# Pairing a minibinder with an acyltransferase strand

Where a protein exposes short strands and loops, a binder faces a chemical problem: every polar group it covers loses water and needs a new hydrogen-bond partner, while neighbouring hydrophobic side chains need a close fit. Here a 63-residue minibinder meets such a site on an acyltransferase from Bacillota. All structures and outcomes are model predictions, and experiments might show something different.

Target sequence: MEWNSKKTTKIVLKGNIELSEHVSIGQGSAIEVSAGAELFLGKGFNCTGNTTIIVKHKISFLENVLVSWNTLFMDSDSHTIYNGKGEILNEGRPIVIHKNVWIGCNTTVLKGVVIQEGCIVGANSVLNKKIEKERCVIVGNPGRVVKENIDWKYEVPLLEE

Starting binder: MKIKFHKDENGDVEVETEDTKVKAKAKRKDGRIKLSVYEAKNITSDELNEIIDAAFAKMKELQ

Predicted structure:
């Protein structure tokens, strides 16, 4: 069975996208970059498909980030909340995904998230804050470190005999 | 998909599809090739990835 490579990737570009070498965007994805906003896709960035990236300020994916299908990245709530004095309560915050991060399918990454080098985010996670540790497994809603001192590689695991 | 390249005086390469769906510029920055996309309309993933690969291949030819 082949993935349907003919699904449209929707791009609404009023800001900037900067790409490095070996970037691949999977089908059915959506990328929106607002005026004055920036999206950086580092070398080897790969999203499998149905990835939505909504940039109102700044989202950076560094080197060798793997994003599985049905994922969402938003550095803003998209709509403004005001207090009784007309002040904004829910300002956007940049997202940074450091190198060699693997983000599992059906995961949501919200404003202000920073994921350090070498981490794995488990499937069906919701991340809403900076995670300080490198080379760890992050799972859940909200995302929490559940394993430390790990490494991951693209290679398909061998079938257990 | 037909992709046009235009090299400027600085060694940067303007990248544009014939149907004007995509406009981008490839440049060298700190010894690395970067591609800045500033227009993209109604393209498939295959089309986008093809444009990305072609731009980087073109820049490597011009080294």
């Amino acid at each position: 069975m082949e993935w349907n490579s003919k699904k449209t990737t929707k791009i609404v570009l009023k800001g900037n996208i900067e790409l490095s070498e070996h970037v691949s965007i999977g089908q059915g994805s959506a990328i929106e970059v607002s005026a004055g906003a920036e999206l950086f896709l580092g070398k080897g960035f790969n999203c499998t498909g149905n990835t939505t990236i909504i940039v109102k300020h700044k989202i950076s994916f560094l080197e060798n980030v793997l994003v599985s299908w049905n994922t969402l990245f938003m550095d803003s709530d998209s709509h403004t909340i005001y207090n009784g004095k007309g002040e904004i309560l829910n300002e956007g915050r940049p997202i940074v995904i450091h190198k060699n991060v693997w983000i599992g399918c059906n995961t949501t990454v919200l404003k202000g998230v920073v994921i350090q080098e070498g981490c794995i985010v488990g499937a069906n996670s919701v991340l809403n804050k900076k995670i300080e540790k490198e080379r760890c497994v992050i799972v859940g809603n909200p995302g929490r470190v559940v394993k430390e001192n790990i490494d991951w590689k693209y290679e398909v695991p061998l079938l257990e005999e | 998909m037909k992709i046009k390249f235009h090299k400027d005086e600085n060694g940067d390469v303007e990248v544009e599809t014939e149907d004007t769906k995509v406009k981008a510029k490839a440049k060298r920055k700190d010894g690395r090739i970067k591609l800045s996309v500033y227009e993209a309309k109604n393209i498939t993933s295959d089309e986008l990835n093809e444009i990305i690969d072609a731009a980087f291949a073109k820049m490597k030819e011009l080294q």

The binder lays its fourth strand along the target, with its first helix packed alongside. Substitutions always refer to the binder, and each mutant is compared with the parent sequence, the best design up to that point.

## The pairing strand and adjoining loop

In Y38W+T44D, the original Tyr38 grazes target Leu13, and loop residue Thr44 lies loosely against target Lys6 through Thr9. The pair is predicted to be highly advantageous and becomes the parent sequence. Neither new side chain packs firmly, but binder Ala40 and Asn42 gain backbone hydrogen bonds to target Leu13 and Ile11, respectively. Longer strand pairing may explain the gain, though neither substitution can be credited alone.

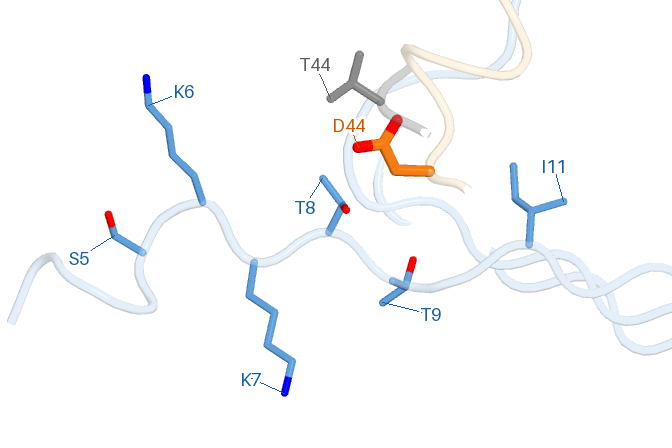
T44D beside target Ser5 through Thr9 and Ile11, with the old side chain gray, the new one orange and target residues blue. Throughout, dashed lines are the polar contacts of just the one model drawn; a bond that most other predictions lack is treated as absent in the text.

L35K+A40N+I52P changes Leu35 and Ile52, which pack against target Leu19, and Ala40, which rests on target Leu13. The combination is predicted to be severely damaging, and the model finds no reliable placement for the binder. Plausibly, polar groups suit these hydrophobic contacts poorly, while proline disrupts the helix.

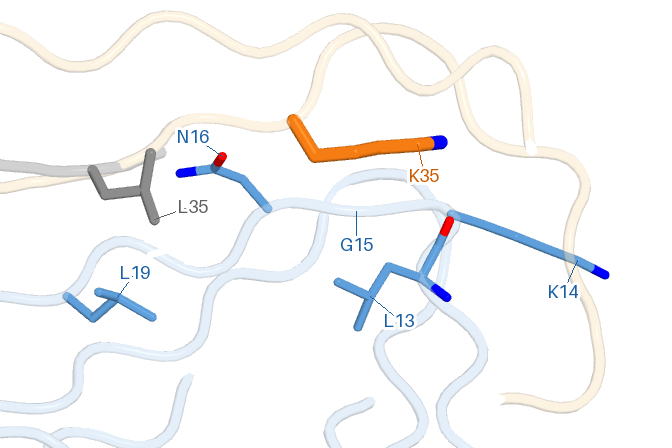
L35K laid onto the earlier pose, near target Leu13 through Asn16 and Leu19.

## The patch around target Leu19

I33F+F56Y replaces Ile33, which skims target Leu19, Ser20 and Glu21, and Phe56, which packs against that same stretch. This mutant is predicted to be harmful. Phe33 settles against target Ser20 and Glu21, while Tyr56 contacts target Glu21 and His22 but leaves Leu19. The two aromatic rings may compete for space.

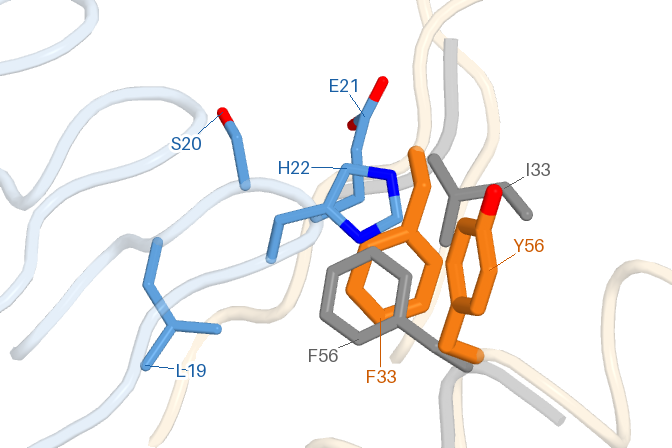
F56Y and I33F beside target Leu19, Ser20, Glu21 and His22.

Leu35 pairs with and packs against target Leu19, Asp44 brushes target Thr9 and Ile11, and Leu48 leans on that same Ile11. Changing them through L35F+D44N+L48E is predicted to be very damaging. The binder shifts, and Phe35 takes over the backbone bond to target Ile17 from Val37. Altered strand pairing and a carboxylate against target Ile11 are both possible costs.

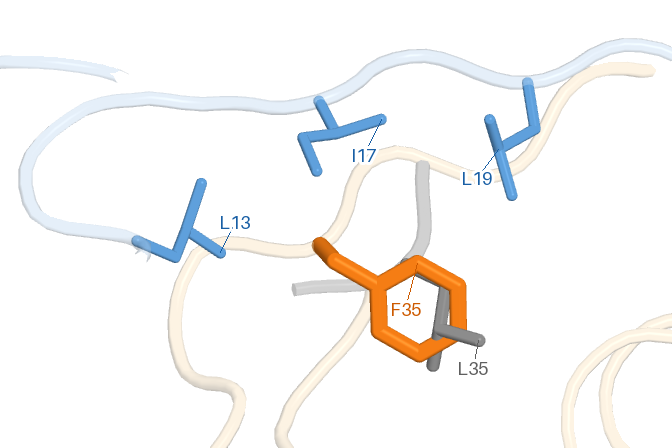
L35F near target Leu13, Ile17 and Leu19, with the old binder laid onto the new pose.

## The helix face

I33P+L48F+N49Q alters the lightly engaged Ile33, Leu48 on target Ile11, and Asn49, which hydrogen-bonds to the backbone of target Ile25. The set is predicted to be advantageous and is carried forward as the parent sequence. Phe48 spans target Ile11, Leu13, Ile17, Leu19 and Ile25, Gln49 reaches the backbone of target Val23 as well as Ile25, and Pro33 rests on target Glu21. Elsewhere, binder Lys29 gains a salt bridge to target Glu18, while Asn42 loses its backbone bond. Filling the hydrophobic patch with a broad ring is a likely contribution, although the substitutions are not separated.

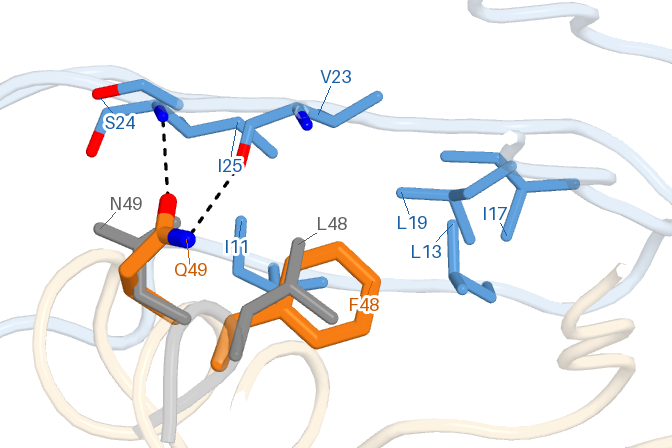
L48F and N49Q among target Ile11, Leu13, Ile17, Leu19 and Val23 through Ile25.

## The loop beside target Ile11

In R32E+N42A+D44S, Arg32 and Asn42 have no lasting target contacts, and Asp44 only brushes target Thr8, Lys10 and Ile11. The changes are predicted to be tolerated, with no clear difference, so the parent sequence stays. Ala42 makes a backbone bond to target Ile11, but Glu32 approaches the like-charged target Glu21 and Phe48 loses target Ile25. These effects may cancel.

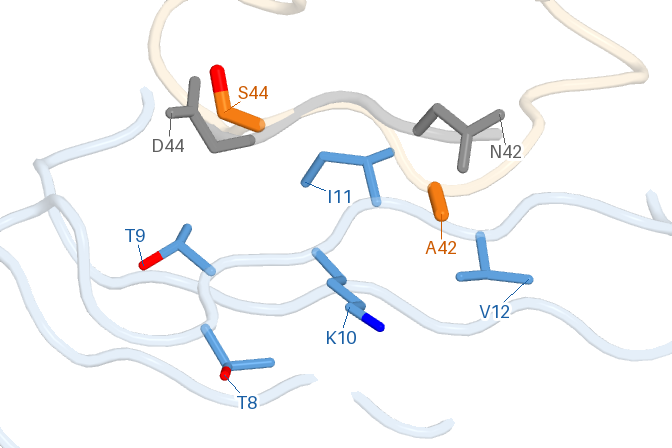
D44S and N42A alongside target Thr8 through Val12.

N42A+D53A replaces Asn42 and helix residue Asp53, neither of which steadily touches the target. The prediction is that this pair is harmful. Ala42 bonds to the backbone of target Ile11 and packs on Lys10, Ala53 makes no lasting contact, and Phe48 again loses target Ile25. The contacts do not clearly explain the decline.

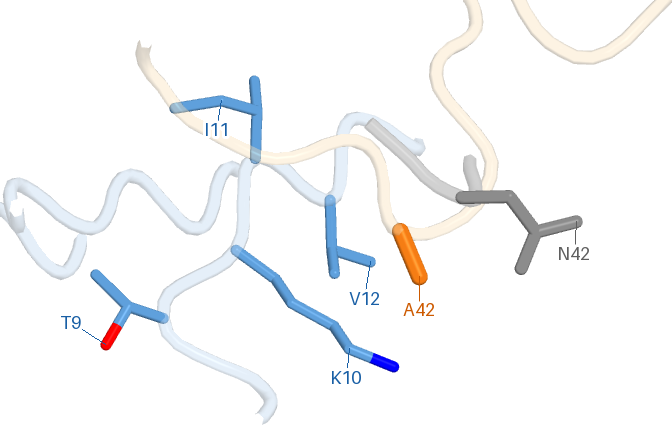
N42A next to target Thr9, Lys10, Ile11 and Val12.

S36V+N42A+I43V combines that Asn42 substitution with changes to Ser36, which skims target Asn16 through Glu18, and Ile43, which pairs with and packs on target Ile11. It is predicted to be harmless but no improvement, and is not kept. Val43 retains the backbone bond without the packing, while Val36 meets target Glu18 and Ala42 repeats its contacts. Binder Ala40 now touches target Ile11, perhaps compensating for the shorter Val43.

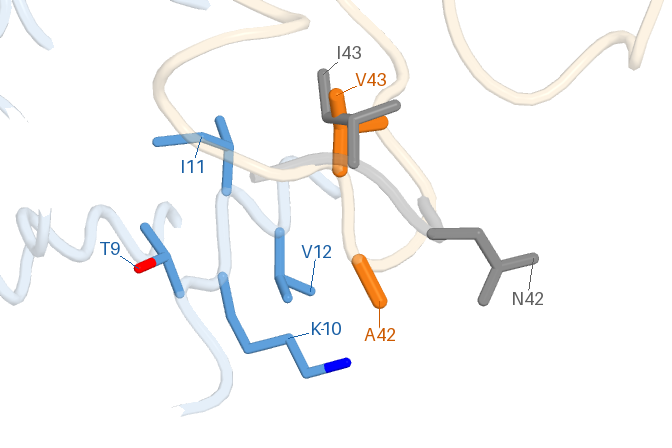
I43V and N42A against target Thr9 through Val12.

## The ends of the pairing strand

E39G+A40D changes Glu39, which grazes target Leu13 and Gly15, and Ala40, which both packs and hydrogen-bonds with that leucine. The mutant is predicted to be strongly harmful. Asp40 hardly reaches the target, and the backbone bond to target Leu13 passes to binder Lys41. A charge beside leucine and a flexible glycine could each unsettle the strand.

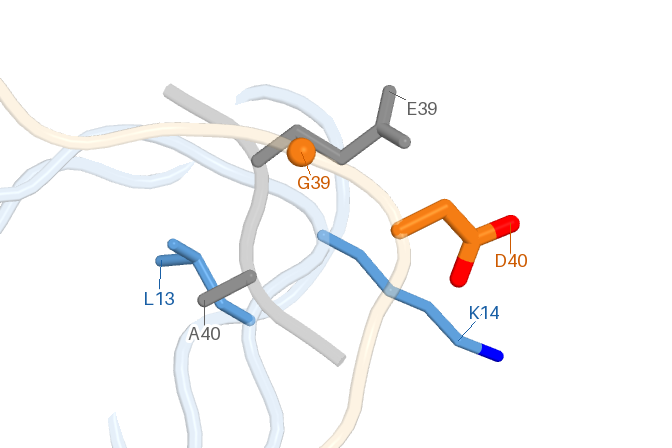
A40D and E39G near target Leu13 and Lys14, with the old binder laid onto the new pose.

Lys34 lies against target Glu18 and hydrogen-bonds to target Ser20, while Ala40 sits on target Leu13. For K34M+A40F, the predicted effect is very damaging. Met34 keeps the packing and reaches target Phe40, but loses the hydrogen bond. The binder's new Phe40 contacts target Ile11 and Leu13, yet the backbone bonds from binder positions 40 and 43 disappear. The ring may be too bulky to let the strands meet.

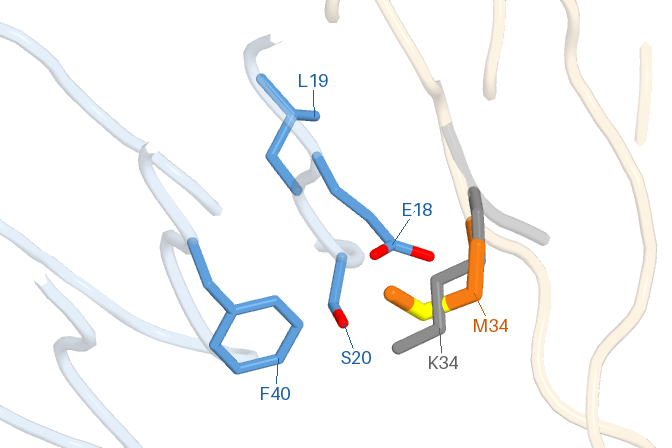
K34M near the target's Glu18, Leu19, Ser20 and Phe40.

## The polar rim

K29R+D46L+F56L replaces Lys29, the salt-bridge partner of target Glu18, Asp46, which grazes target Gln27, and Phe56, packed on target Ser20 and Glu21. Together they are predicted to be damaging. Arg29 preserves the bridge, but Leu46 finds no steady partner, Leu56 scarcely reaches the target, and Phe48 loses target Leu19. Reduced packing is a plausible cause.

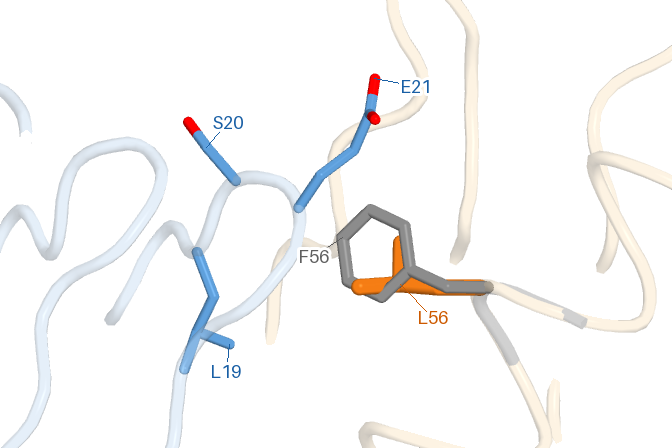
F56L beside target Leu19, Ser20 and Glu21.

K29Q+S36K+D46T also changes the bridging Lys29, along with Ser36 and Asp46, which lightly touch target Asn16 through Glu18 and Gln27, respectively. This mutant is predicted to be tolerated, about level with the parent sequence, which stays. All the new side chains make only glancing contact, but binder Lys34 takes up a salt bridge to target Glu18. The source of that positive charge seems flexible.

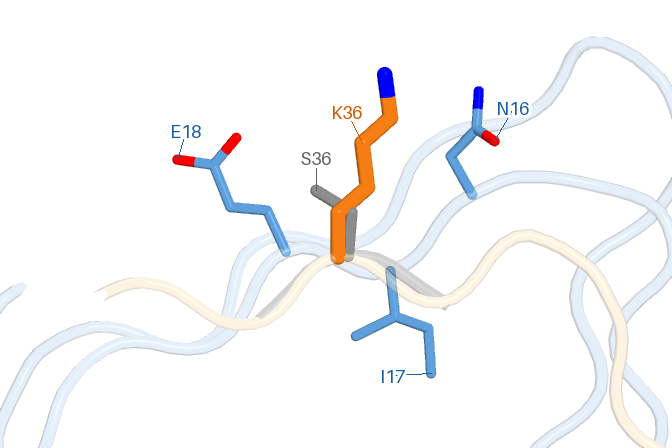
S36K beside target Asn16, Ile17 and Glu18.

## The hydrophobic patch and its border

K34L+V37S+F48L changes Lys34 at target Glu18 and Ser20, Val37 on target Leu13 and Ile17, and Phe48 across the hydrophobic patch. The result is predicted to be severely harmful. Leu34 loses target Ser20, Ser37 loses its packing and its backbone bond to target Ile17, and Leu48 packs only on target Ile11. Binder Trp38 moves onto the vacated surface, apparently without making up for these losses.

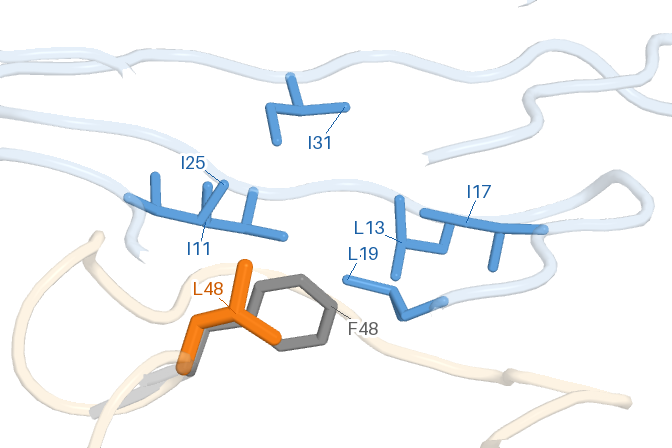
F48L among target Ile11, Leu13, Ile17, Leu19, Ile25 and Ile31.

In E39K+I43V, Glu39 starts with slight contact to target Leu13 and Gly15, and Ile43 with packing and a backbone bond to target Ile11. The pair is predicted to be harmless, without a gain, and is not adopted. Lys39 stays peripheral, Val43 keeps its backbone bond, and Ala40 again picks up target Ile11. Backbone pairing appears to matter more at position 43 than side-chain length.

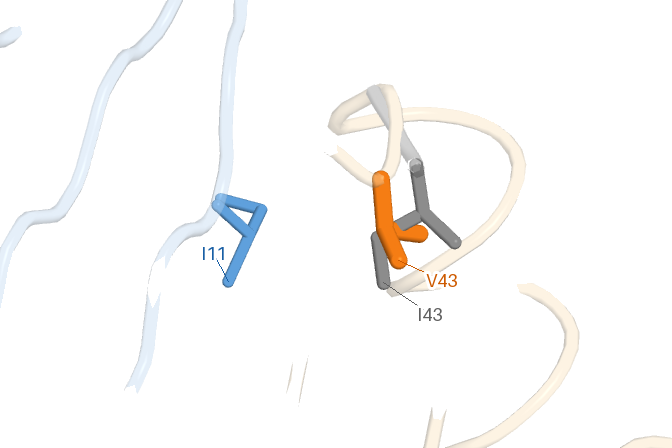
I43V against target Ile11.

S36M+V37L+F48Q replaces the lightly engaged Ser36, Val37 on target Leu13 and Ile17, and the broadly packed Phe48. It is predicted to be highly damaging. Met36 meets target Glu18, Leu37 trades target Leu13 for Leu19, and Gln48 hydrogen-bonds to the backbone of target Ile25 while covering less of the patch. Binder Ala40 and Ile43 lose their backbone bonds, suggesting that side-chain fit supports the strand pairing.

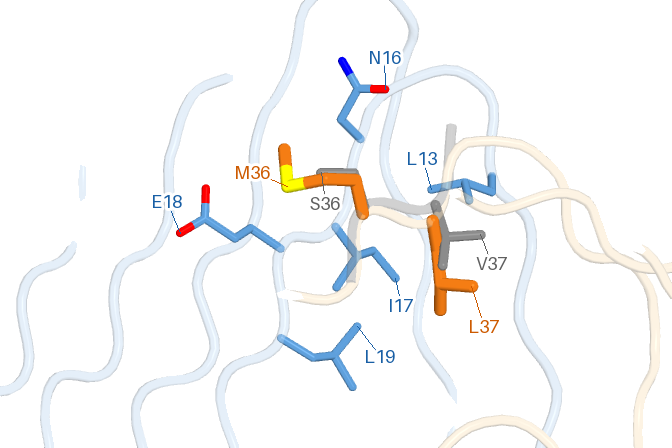
V37L and S36M near target Leu13 and Asn16 through Leu19.

E39D+I52T alters Glu39, grazing target Leu13 and Gly15, and Ile52, packed against target Leu19. These substitutions are predicted to be strongly harmful. Asp39 gains a backbone bond to target Leu13 and Thr52 still touches target Leu19, but Val37 loses its packing on target Ile17. A hydroxyl in hydrophobic surroundings may be costly, though the contacts alone do not account for so large a decline.

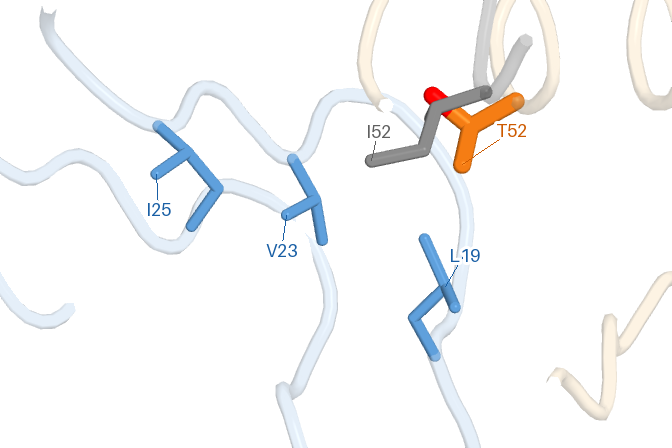
I52T near target Leu19, Val23 and Ile25.

## What this target wants from a binder

The best design carries I33P+Y38W+T44D+L48F+N49Q. It is predicted to be highly advantageous relative to the start, with a confidently modelled interface.

Final binder: MKIKFHKDENGDVEVETEDTKVKAKAKRKDGRPKLSVWEAKNIDSDEFQEIIDAAFAKMKELQ

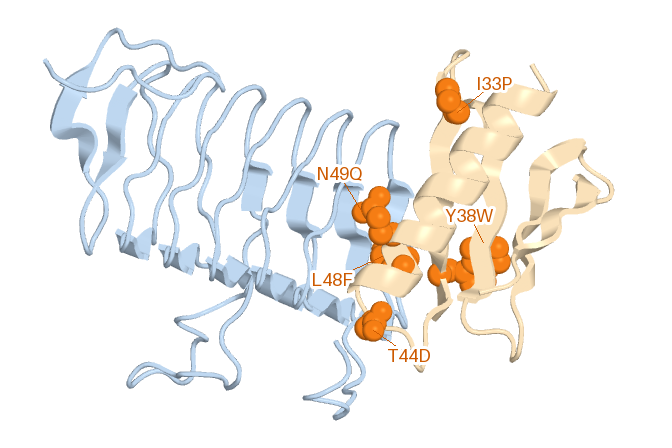
The final complex, with the target pale blue, the binder pale orange and side chains that differ from the start shown as orange spheres.

The predictions favor a continuous backbone seam, pairing binder Leu35, Val37, Ala40 and Ile43 with target Leu19, Ile17, Leu13 and Ile11, respectively. Its side chains are best kept hydrophobic and closely sized: leucine at 35, valine at 37, a small residue at 40, and isoleucine or valine at 43. From the helix, they favor phenylalanine at 48 across the hydrophobic patch, isoleucine at 52 on target Leu19, glutamine at 49 reaching the target backbone, and phenylalanine at 56 over target Ser20 and Glu21.

At the rim, the favored designs keep binder Lys34 and a salt bridge to target Glu18, while positions 36 and 44 accept some variety. The predictions argue against polar groups in the hydrophobic patch, bulk at position 40, proline within the helix, and added contacts that cost strand pairing. Because every mutant combines substitutions, these preferences are inferences from patterns across the designs.